# A minibinder against a ricin B lectin domain-containing protein

The site on this ricin B lectin domain-containing protein from Enterobacteriaceae poses a mixed chemical problem. Leucine, valine and methionine side chains lie among acidic residues and exposed loop backbone, so a partner must cover nonpolar surface while accommodating the polar groups beside it. All structures and changes in binding described here come from computation, not from experiment.

Target sequence: MIGFFKYAACPTMVLGISDQQTNAPLALRKIDAELSKILWSVNERTGEITLVSSDAMVMDISGGRIVLQQRDPNKLSQKWDMAMTRGFIRSKQNKDNVIDSLNRGTAEGNPIILHPYNGSEAQQWKFVPVDMMSVNNVKTQVMAEDEPSHA

Starting 72-residue binder: QVYALQDSRGRLFVIDFANRQVLVKDRDGARQIPRKSRKARRYFEAFERYADVDPEALAREFRRIADSPGDD

Modelled complex:
């Protein structure tokens, strides 16, 4: 599922990055920033949160900061739980810790950190999925050549 | 107001209509299309023309635009 993580305390701000390098820190970005810097893919089965613009890069933890890292399926620090407490993004490495905007900041560029759960708006994120359009017409075109099954 | 279209070859097109942005992703990587470019305008014109009427035609137009030499 592809979309944006809107910050509850300031819905014009989203989770994003400034570049796609390893250890690039997450920060608040404006919702009108480049799509390559603010679009995430959530895989609820694996718990991974992947940068859409680079499949190899996922949300990870380094030094109490949320950072981009190369995907490693064996790293529990790259696994997130969004189901246990709706609106919060919990680390599967330590479920007491959640994604947090440092000092409850609302400005663009505010650092995104790992912090103990406290239920504040600084820890609340709304995942807003993009509208996925279906274009599975290759099968329909083949069937139209053989049979008039256009629906 | 953000739409995504994935063609049968797995290429992903993300259209941010409110902010006039286009992201194109294939197996080789992702490209942010410059916002004021001719190519960006072609994507939006195709979207406006086909998105609610003929998603198959939209996918074909997006593929044609993506395969065009780099117009700005």
């Amino acid at each position: 599922m592809i979309g944006f993580f809107k910050y509850a305390a300031c819905p014009t701000m989203v989770l994003g990055i400034s570049d796609q390098q390893t250890n690039a820190p997450l920060a608040l970005r404006k919702i009108d920033a480049e799509l390559s810097k603010i679009l995430w893919s959530v895989n609820e089965r694996t718990g991974e949160i992947t940068l859409v613009s680079s499949d190899a890069m996922v949300m990870d933890i380094s030094g109490g900061r949320i950072v981009l890292q190369q995907r490693d399926p064996n790293k529990l620090s790259q696994k997130w739980d969004m189901a246990m407490t709706r609106g919060f993004i919990r680390s599967k490495q330590n479920k007491d810790n959640v994604i947090d905007s440092l000092n409850r900041g609302t400005a663009e560029g505010n650092p995104i950190i790992l912090h103990p759960y406290n239920g504040s708006e600084a820890q609340q994120w709304k995942f807003v999925p993009v509208d996925m359009m279906s274009v599975n017409n290759v099968k329909t075109q083949v069937m139209a050549e053989d049979e008039p099954s256009h629906a | 107001q953000v739409y995504a279209l994935q063609d049968s070859r797995g290429r992903l097109f993300v259209i941010d209509f409110a902010n006039r942005q286009v992201l194109v992703k294939d197996r080789d990587g992702a490209r942010q299309i410059p916002r004021k470019s001719r190519k960006a305008r072609r994507y939006f014109e195709a979207f406006e023309r086909y998105a609610d009427v003929d998603p198959e035609a939209l996918a074909r137009e997006f593929r044609r635009i993506a395969d065009s030499p780099g117009d700005d």

The binder's first strand pairs with target Asp131 and Met133, its other strands lie around target Leu35, and its helices meet the target from Met133 to Asn137. Mutations always refer to the binder. Each variant is built on and compared with the baseline, the best design up to that point.

## The sheet and an adjoining loop

The first variant, p.Phe17Leu, alters a loop residue that has no persistent contact with the target. It outperforms the starting design in silico and becomes the baseline. Leu17 makes no lasting contact either, so the interface contacts do not explain the gain.

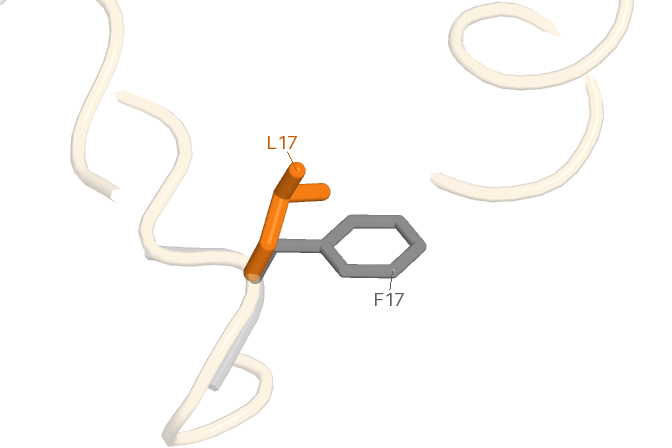
The p.Phe17Leu site, with no target residue near enough to draw; close-ups show old side chains in gray, new ones in orange and target residues in blue. The close-ups each come from a single predicted structure, whose polar contacts are dashed; some don't hold up in repeat predictions, and the text doesn't count them.

In p.Tyr3Lys/p.Gln21Phe, the outgoing first-strand tyrosine lies against target Asp131 and Met133. The third-strand glutamine touches target Leu35 and hydrogen-bonds to the backbone of Ala33 and Leu35. Predicted affinity is much lower, and the baseline stands. Lys3 adds a salt bridge to Asp131, while Phe21 rests on Glu34 and Leu35 without the hydrogen bonds. Binder Arg35 also loses its bond to the target Asp32 backbone. Unsatisfied backbone groups are a plausible cost, although the two mutations are not separated.

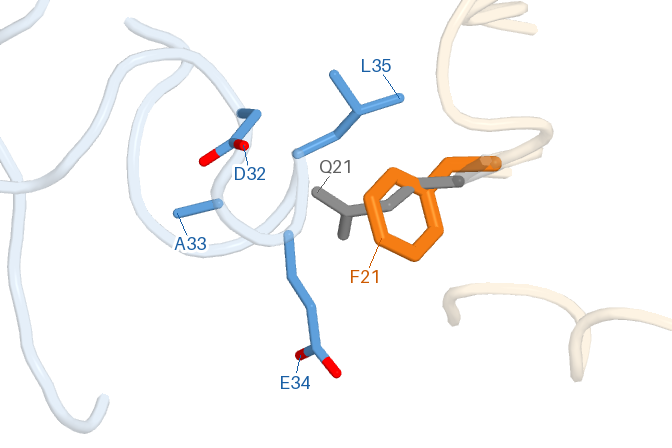
Mutation p.Gln21Phe beside target Asp32, Ala33, Glu34 and Leu35.

The variant p.Tyr3His/p.Val14Ile replaces the same tyrosine along with a second-strand valine that contacts target Leu35 and Leu39. The pair is computed to be favorable, and both mutations are carried forward. His3 keeps the tyrosine's contacts and adds a hydrogen bond to Asp131, whereas Ile14 touches only Leu39. A compact ring that can donate a hydrogen bond seems well matched to this acidic neighbor.

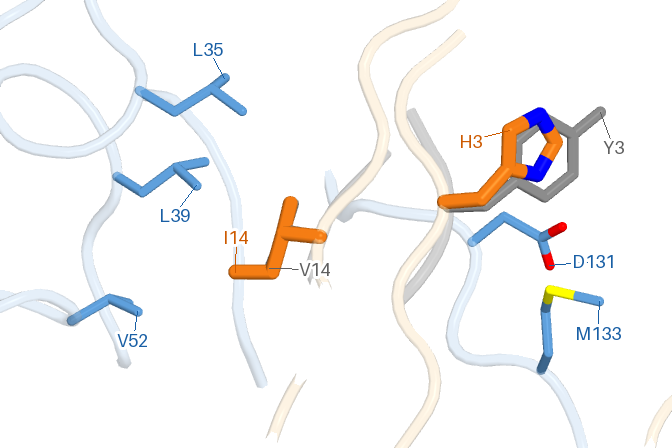
Mutations p.Tyr3His/p.Val14Ile with target Leu35, Leu39, Val52, Asp131 and Met133.

## The acidic borders

With p.Gln1Lys/p.Asp52Ser, the changes fall on a terminal glutamine that grazes target Asp131 and a loop aspartate with no regular target contact. Predicted affinity is essentially unchanged, and neither is kept. Lys1 lies against Asp131 without forming a salt bridge, and Ser52 remains uninvolved. A flexible chain end may offer little even when the charges are complementary.

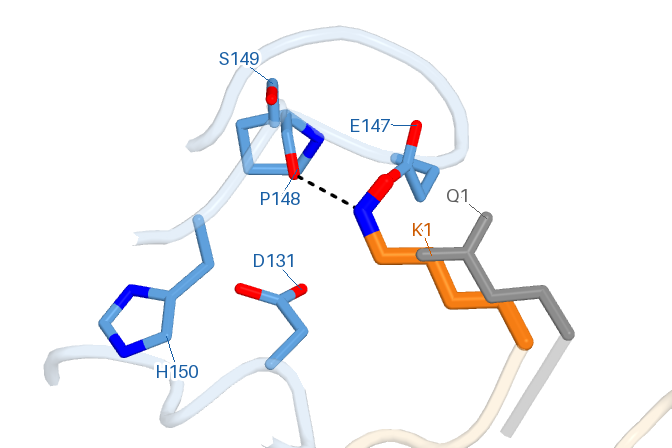
Mutation p.Gln1Lys with target Asp131 and the segment from Glu147 to His150.

Next, p.Asp16Ser/p.Lys25Glu changes a second-strand aspartate resting on target Leu35 and a third-strand lysine. That lysine touches target Val52, hydrogen-bonds to its backbone and forms a salt bridge with Asp55. The variant underperforms by a wide margin in silico and is dropped. Ser16 still reaches Leu35, but Glu25 gives up the lysine's interactions and brings a negative charge close to Asp55. Repulsion is a likely cause, though a contribution from Ser16 cannot be excluded.

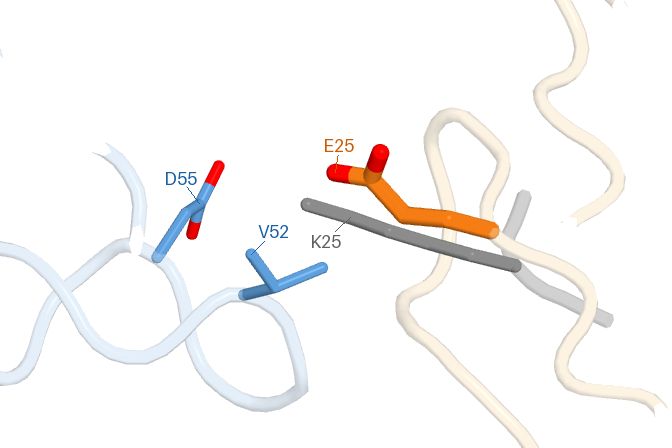
Mutation p.Lys25Glu facing target Val52 and Asp55.

## The nonpolar center and the paired strand

The reversion p.Ile14Val removes the isoleucine that contacts target Leu39. It is computed to be neutral, so Ile14 stays. Valine again touches both Leu35 and Leu39. Because this variant retains His3, it points to the histidine as the source of the earlier paired gain.

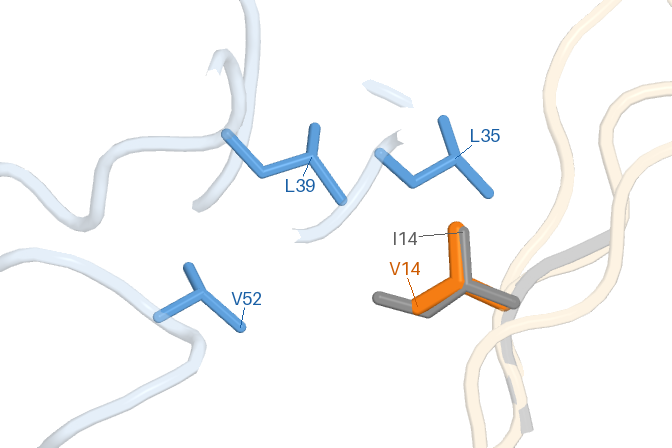
Mutation p.Ile14Val among target Leu35, Leu39 and Val52.

The mutation p.Ala4Asn falls in the first strand, where alanine touches target Met132 and makes backbone hydrogen bonds with Asp131 and Met133. Predicted affinity is sharply lower, and alanine is retained. Asn4 preserves the pairing and contacts Val130 as well as Met132. Elsewhere, binder Leu5 parts from target Val135, binder Phe47 parts from Met133, and binder Gln21 loses a bond to the Asp32 backbone. A larger, polar group in this nonpolar space probably displaces the surrounding interface.

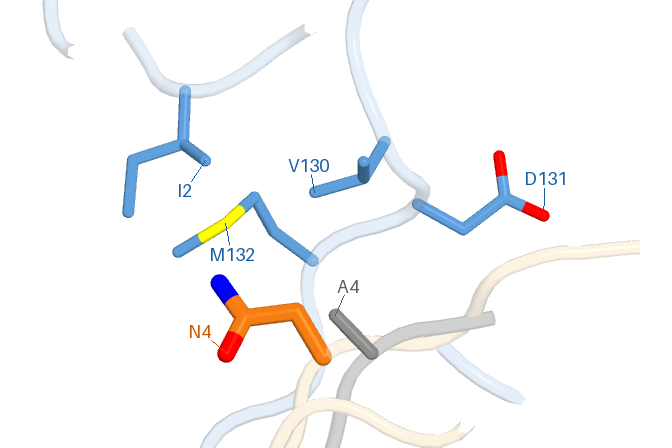
Mutation p.Ala4Asn with target Ile2, Val130, Asp131 and Met132.

In p.His3Ser/p.Leu23Gly, the histidine bonded to target Asp131 is exchanged together with a third-strand leucine that covers target Leu35 and Ser36. The combination is computed to be strongly unfavorable and is discarded. Ser3 only brushes Asp131 and Met133, and Gly23 scarcely reaches Leu35. Binder Ile14 picks up Leu35, but binder Gln21 and Gln32 lose bonds to the backbone of Leu35 and Ser36, respectively. Either truncation could leave the interface underfilled, and glycine may also loosen the strand.

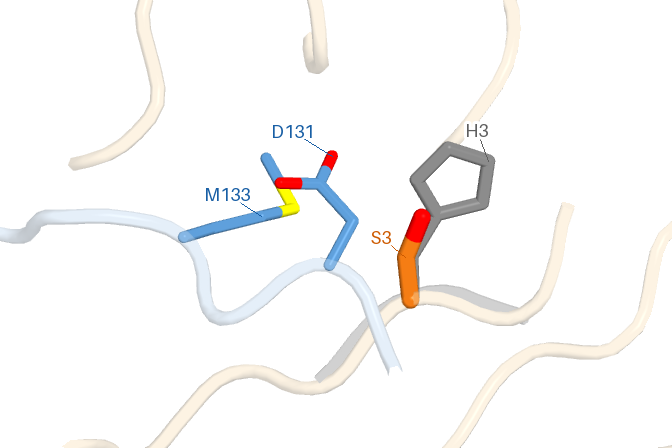
Mutation p.His3Ser beside target Asp131 and Met133.

The variant p.Ile14Leu revisits the side chain that rests on target Leu39. It performs on a par with the baseline in silico and is not adopted. Leu14 keeps that contact and extends to Val130. The position appears to accept valine, isoleucine and leucine about equally.

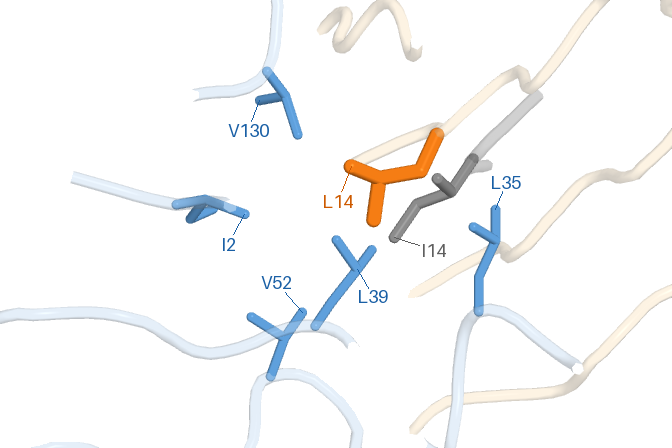
Mutation p.Ile14Leu with target Ile2, Leu35, Leu39, Val52 and Val130.

With p.Leu23Phe, an aromatic ring replaces the leucine lying over target Leu35 and Ser36. Predicted affinity is lower, so leucine remains. Phe23 keeps both contacts and adds Val52 and Ser53, but binder Gln21 leaves Glu34 and binder Gln32 loses its bond to the Ser36 backbone. The ring may be too bulky to fit without shifting its neighbors.

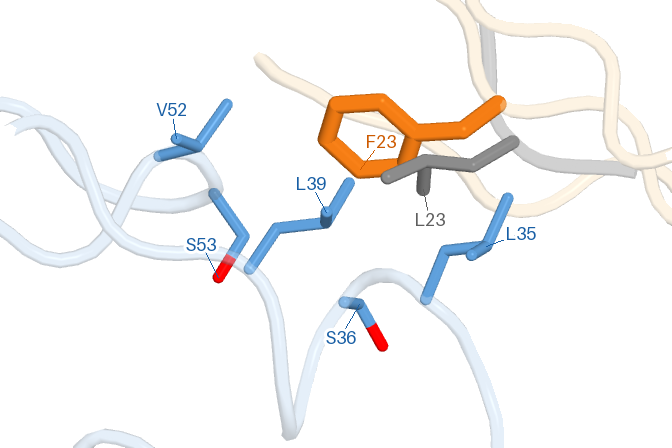
Mutation p.Leu23Phe with target Leu35, Ser36, Leu39, Val52 and Ser53.

## The rim of the interface

The pair p.Gln6Leu/p.Asn19Arg alters a first-strand glutamine that skims target Val135 and a loop asparagine that touches target Asp32. Predicted affinity hardly moves, and the baseline is kept. Leu6 finds no stable partner, Arg19 spans Ile31 and Asp32 without a salt bridge, and binder Val2 loses contact with target Phe4. Any small gains and losses may cancel.

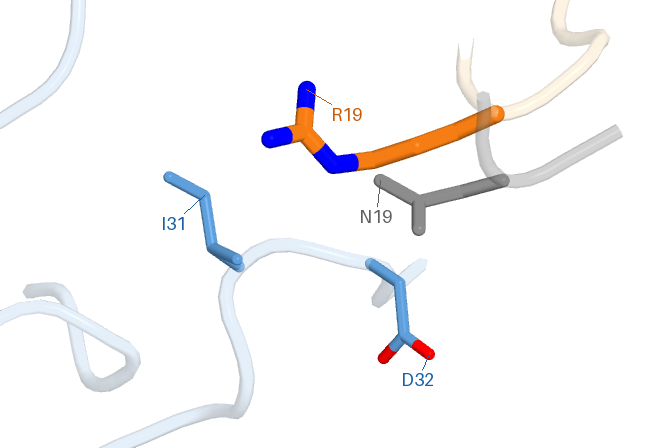
Mutation p.Asn19Arg near target Ile31 and Asp32.

In p.Tyr50Phe/p.Pro55Arg, the first-helix tyrosine has no consistent target contact, and the second-helix proline lightly touches target Ser134 and Val135. The computed effect is negligible, and neither mutation is retained. Phe50 stays disengaged, while Arg55 lies along Met133, Val135 and Asn137 and hydrogen-bonds to the Ser134 backbone. The cost of ordering a long side chain may offset these added contacts.

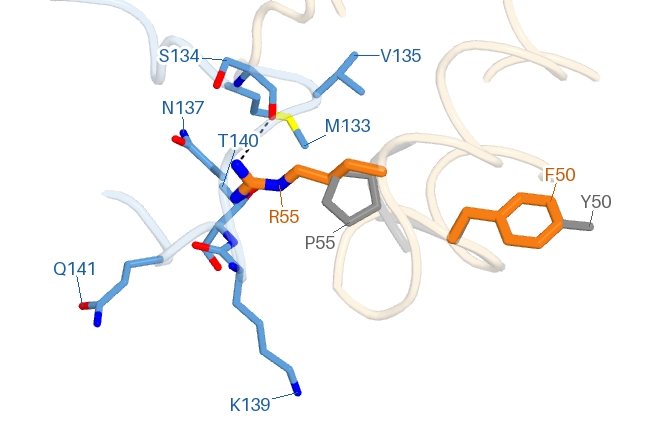
Mutations p.Tyr50Phe/p.Pro55Arg, with the old binder superposed on the new pose, near target Met133, Ser134, Val135 and Asn137.

The variant p.Gln6Arg/p.Ser8Glu introduces charges at the glutamine near target Val135 and at a loop serine that grazes target Asn137. It matches the baseline in silico and is set aside. Arg6 remains marginal to Val135, and Glu8 makes no sustained contact, so both charges probably face solvent.

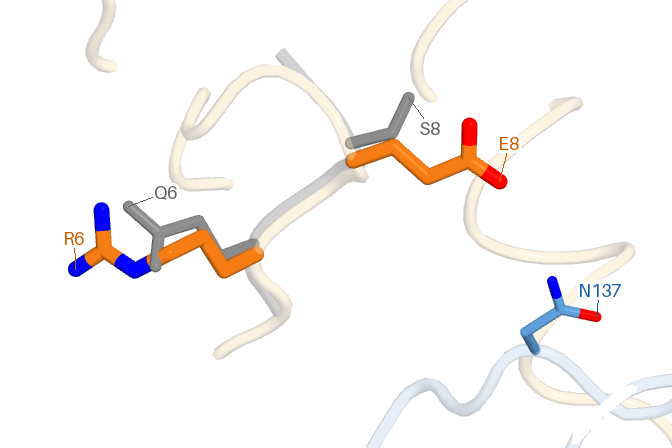
Mutations p.Gln6Arg/p.Ser8Glu near target Asn137.

The single mutation p.Lys25Val removes the lysine that bonds to the target Val52 backbone and pairs with Asp55. Predicted affinity is about the same, and Lys25 stays. Val25 retains only a glancing contact with Val52. The salt bridge thus seems dispensable, which suggests that the earlier glutamate variant suffers from repulsion, or from its accompanying Ser16, more than from losing lysine.

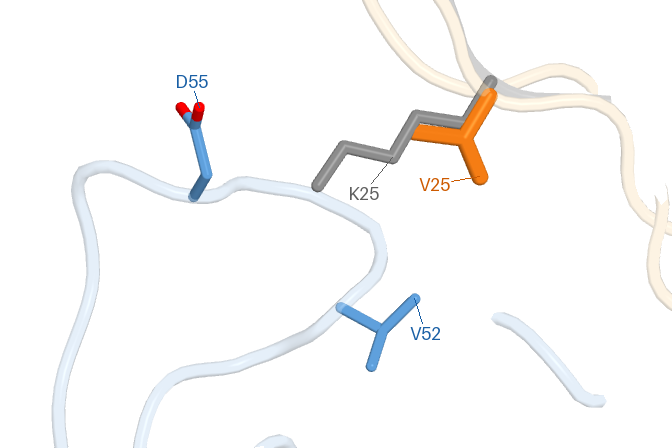
Mutation p.Lys25Val beside target Val52 and Asp55.

## The outer strands and the second helix

In p.Gln6Tyr/p.Gln32Leu, the glutamine skimming target Val135 changes together with a fourth-strand glutamine that touches target Glu34 and bonds to the backbone of Leu35 and Ser36. This variant outperforms the baseline in silico and replaces it. Tyr6 lies against Met132 and makes a backbone hydrogen bond to Asn137, while Leu32 keeps only the Glu34 contact. Binder Glu56 gains a bond to the Asn136 backbone, although binder Leu5 leaves Val135 and binder Gln21 and Arg35 lose their bonds to Asp32. Aromatic packing against methionine could help seat this target loop, but neither mutation is tested alone.

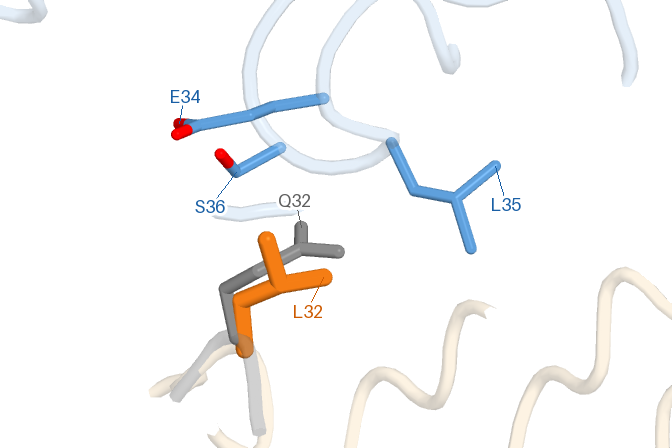
Mutation p.Gln32Leu with target Glu34, Leu35 and Ser36.

The pair p.Val2His/p.Pro55Leu replaces a first-strand valine, which contacts target Phe4 and Val130 and pairs with the Asp131 backbone, and the proline that brushes target Met133 through Val135. It is computed to be unfavorable and is not carried forward. His2 keeps the valine's contacts and Leu55 settles on Met133, but binder Glu56 loses its bond to Asn136. A polar ring in a nonpolar pocket or a shift at the helix could be responsible.

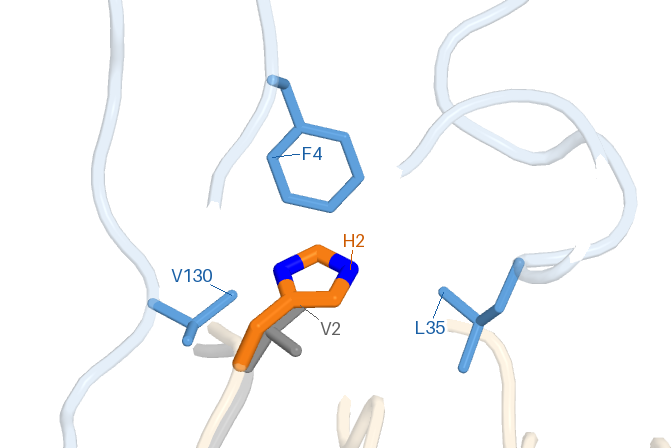
Mutation p.Val2His with target Phe4, Leu35 and Val130.

The variant p.Asp16Trp/p.Glu56Val exchanges the aspartate against target Leu35 and the second-helix glutamate that touches target Asn136 and bonds to its backbone. It severely underperforms in silico, leaving the baseline in place. The complex cannot be modelled reliably, so no new contacts can be assigned. Crowding by tryptophan and loss of the glutamate's bond are both conjectural explanations.

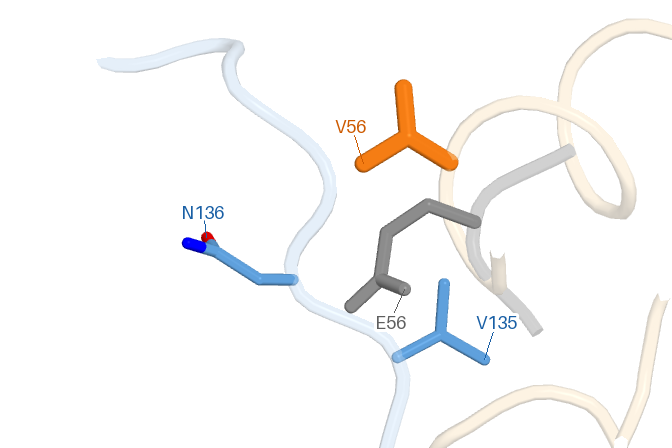
Mutation p.Glu56Val, with the variant superposed on the earlier design's pose, near target Val135 and Asn136.

## The assembled complex

The best design overall is p.Tyr3His/p.Gln6Tyr/p.Val14Ile/p.Phe17Leu/p.Gln32Leu. Its predicted affinity is far higher than that of the start, and its interface is modelled with confidence.

Final sequence: QVHALYDSRGRLFIIDLANRQVLVKDRDGARLIPRKSRKARRYFEAFERYADVDPEALAREFRRIADSPGDD

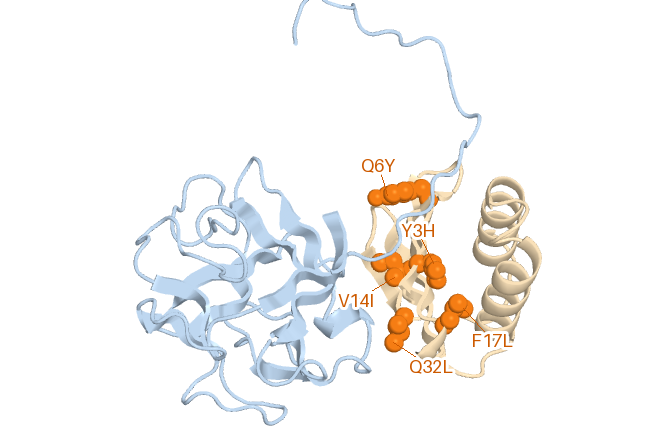
The whole final complex, with the target in pale blue, the binder in pale orange and side chains that differ from the start as orange spheres.

## What the target asks of a binder

The predictions favor a first strand paired with target Asp131 and Met133, carrying a nonpolar Val2, a small Ala4 and a His3 that hydrogen-bonds to Asp131. Around target Leu35 and Leu39, they favor an aliphatic residue at binder position 14, leucine at 23 and a Gln21 that satisfies the target backbone. Tyr6, against target Met132, and Leu32 are supported only as a pair, and the preference for Leu17 is unexplained by contacts. Binder Leu5, Phe47 and Leu58 cover target Met133, with Glu56 bonded to Asn136.

The predictions disfavor asparagine at binder position 4 and phenylalanine at 23. Paired variants also caution against negative charge facing target Asp55, truncation at positions 3 and 23, and large aromatics at 16 or 21. Extra contacts and added charges at the rim bring little computed benefit.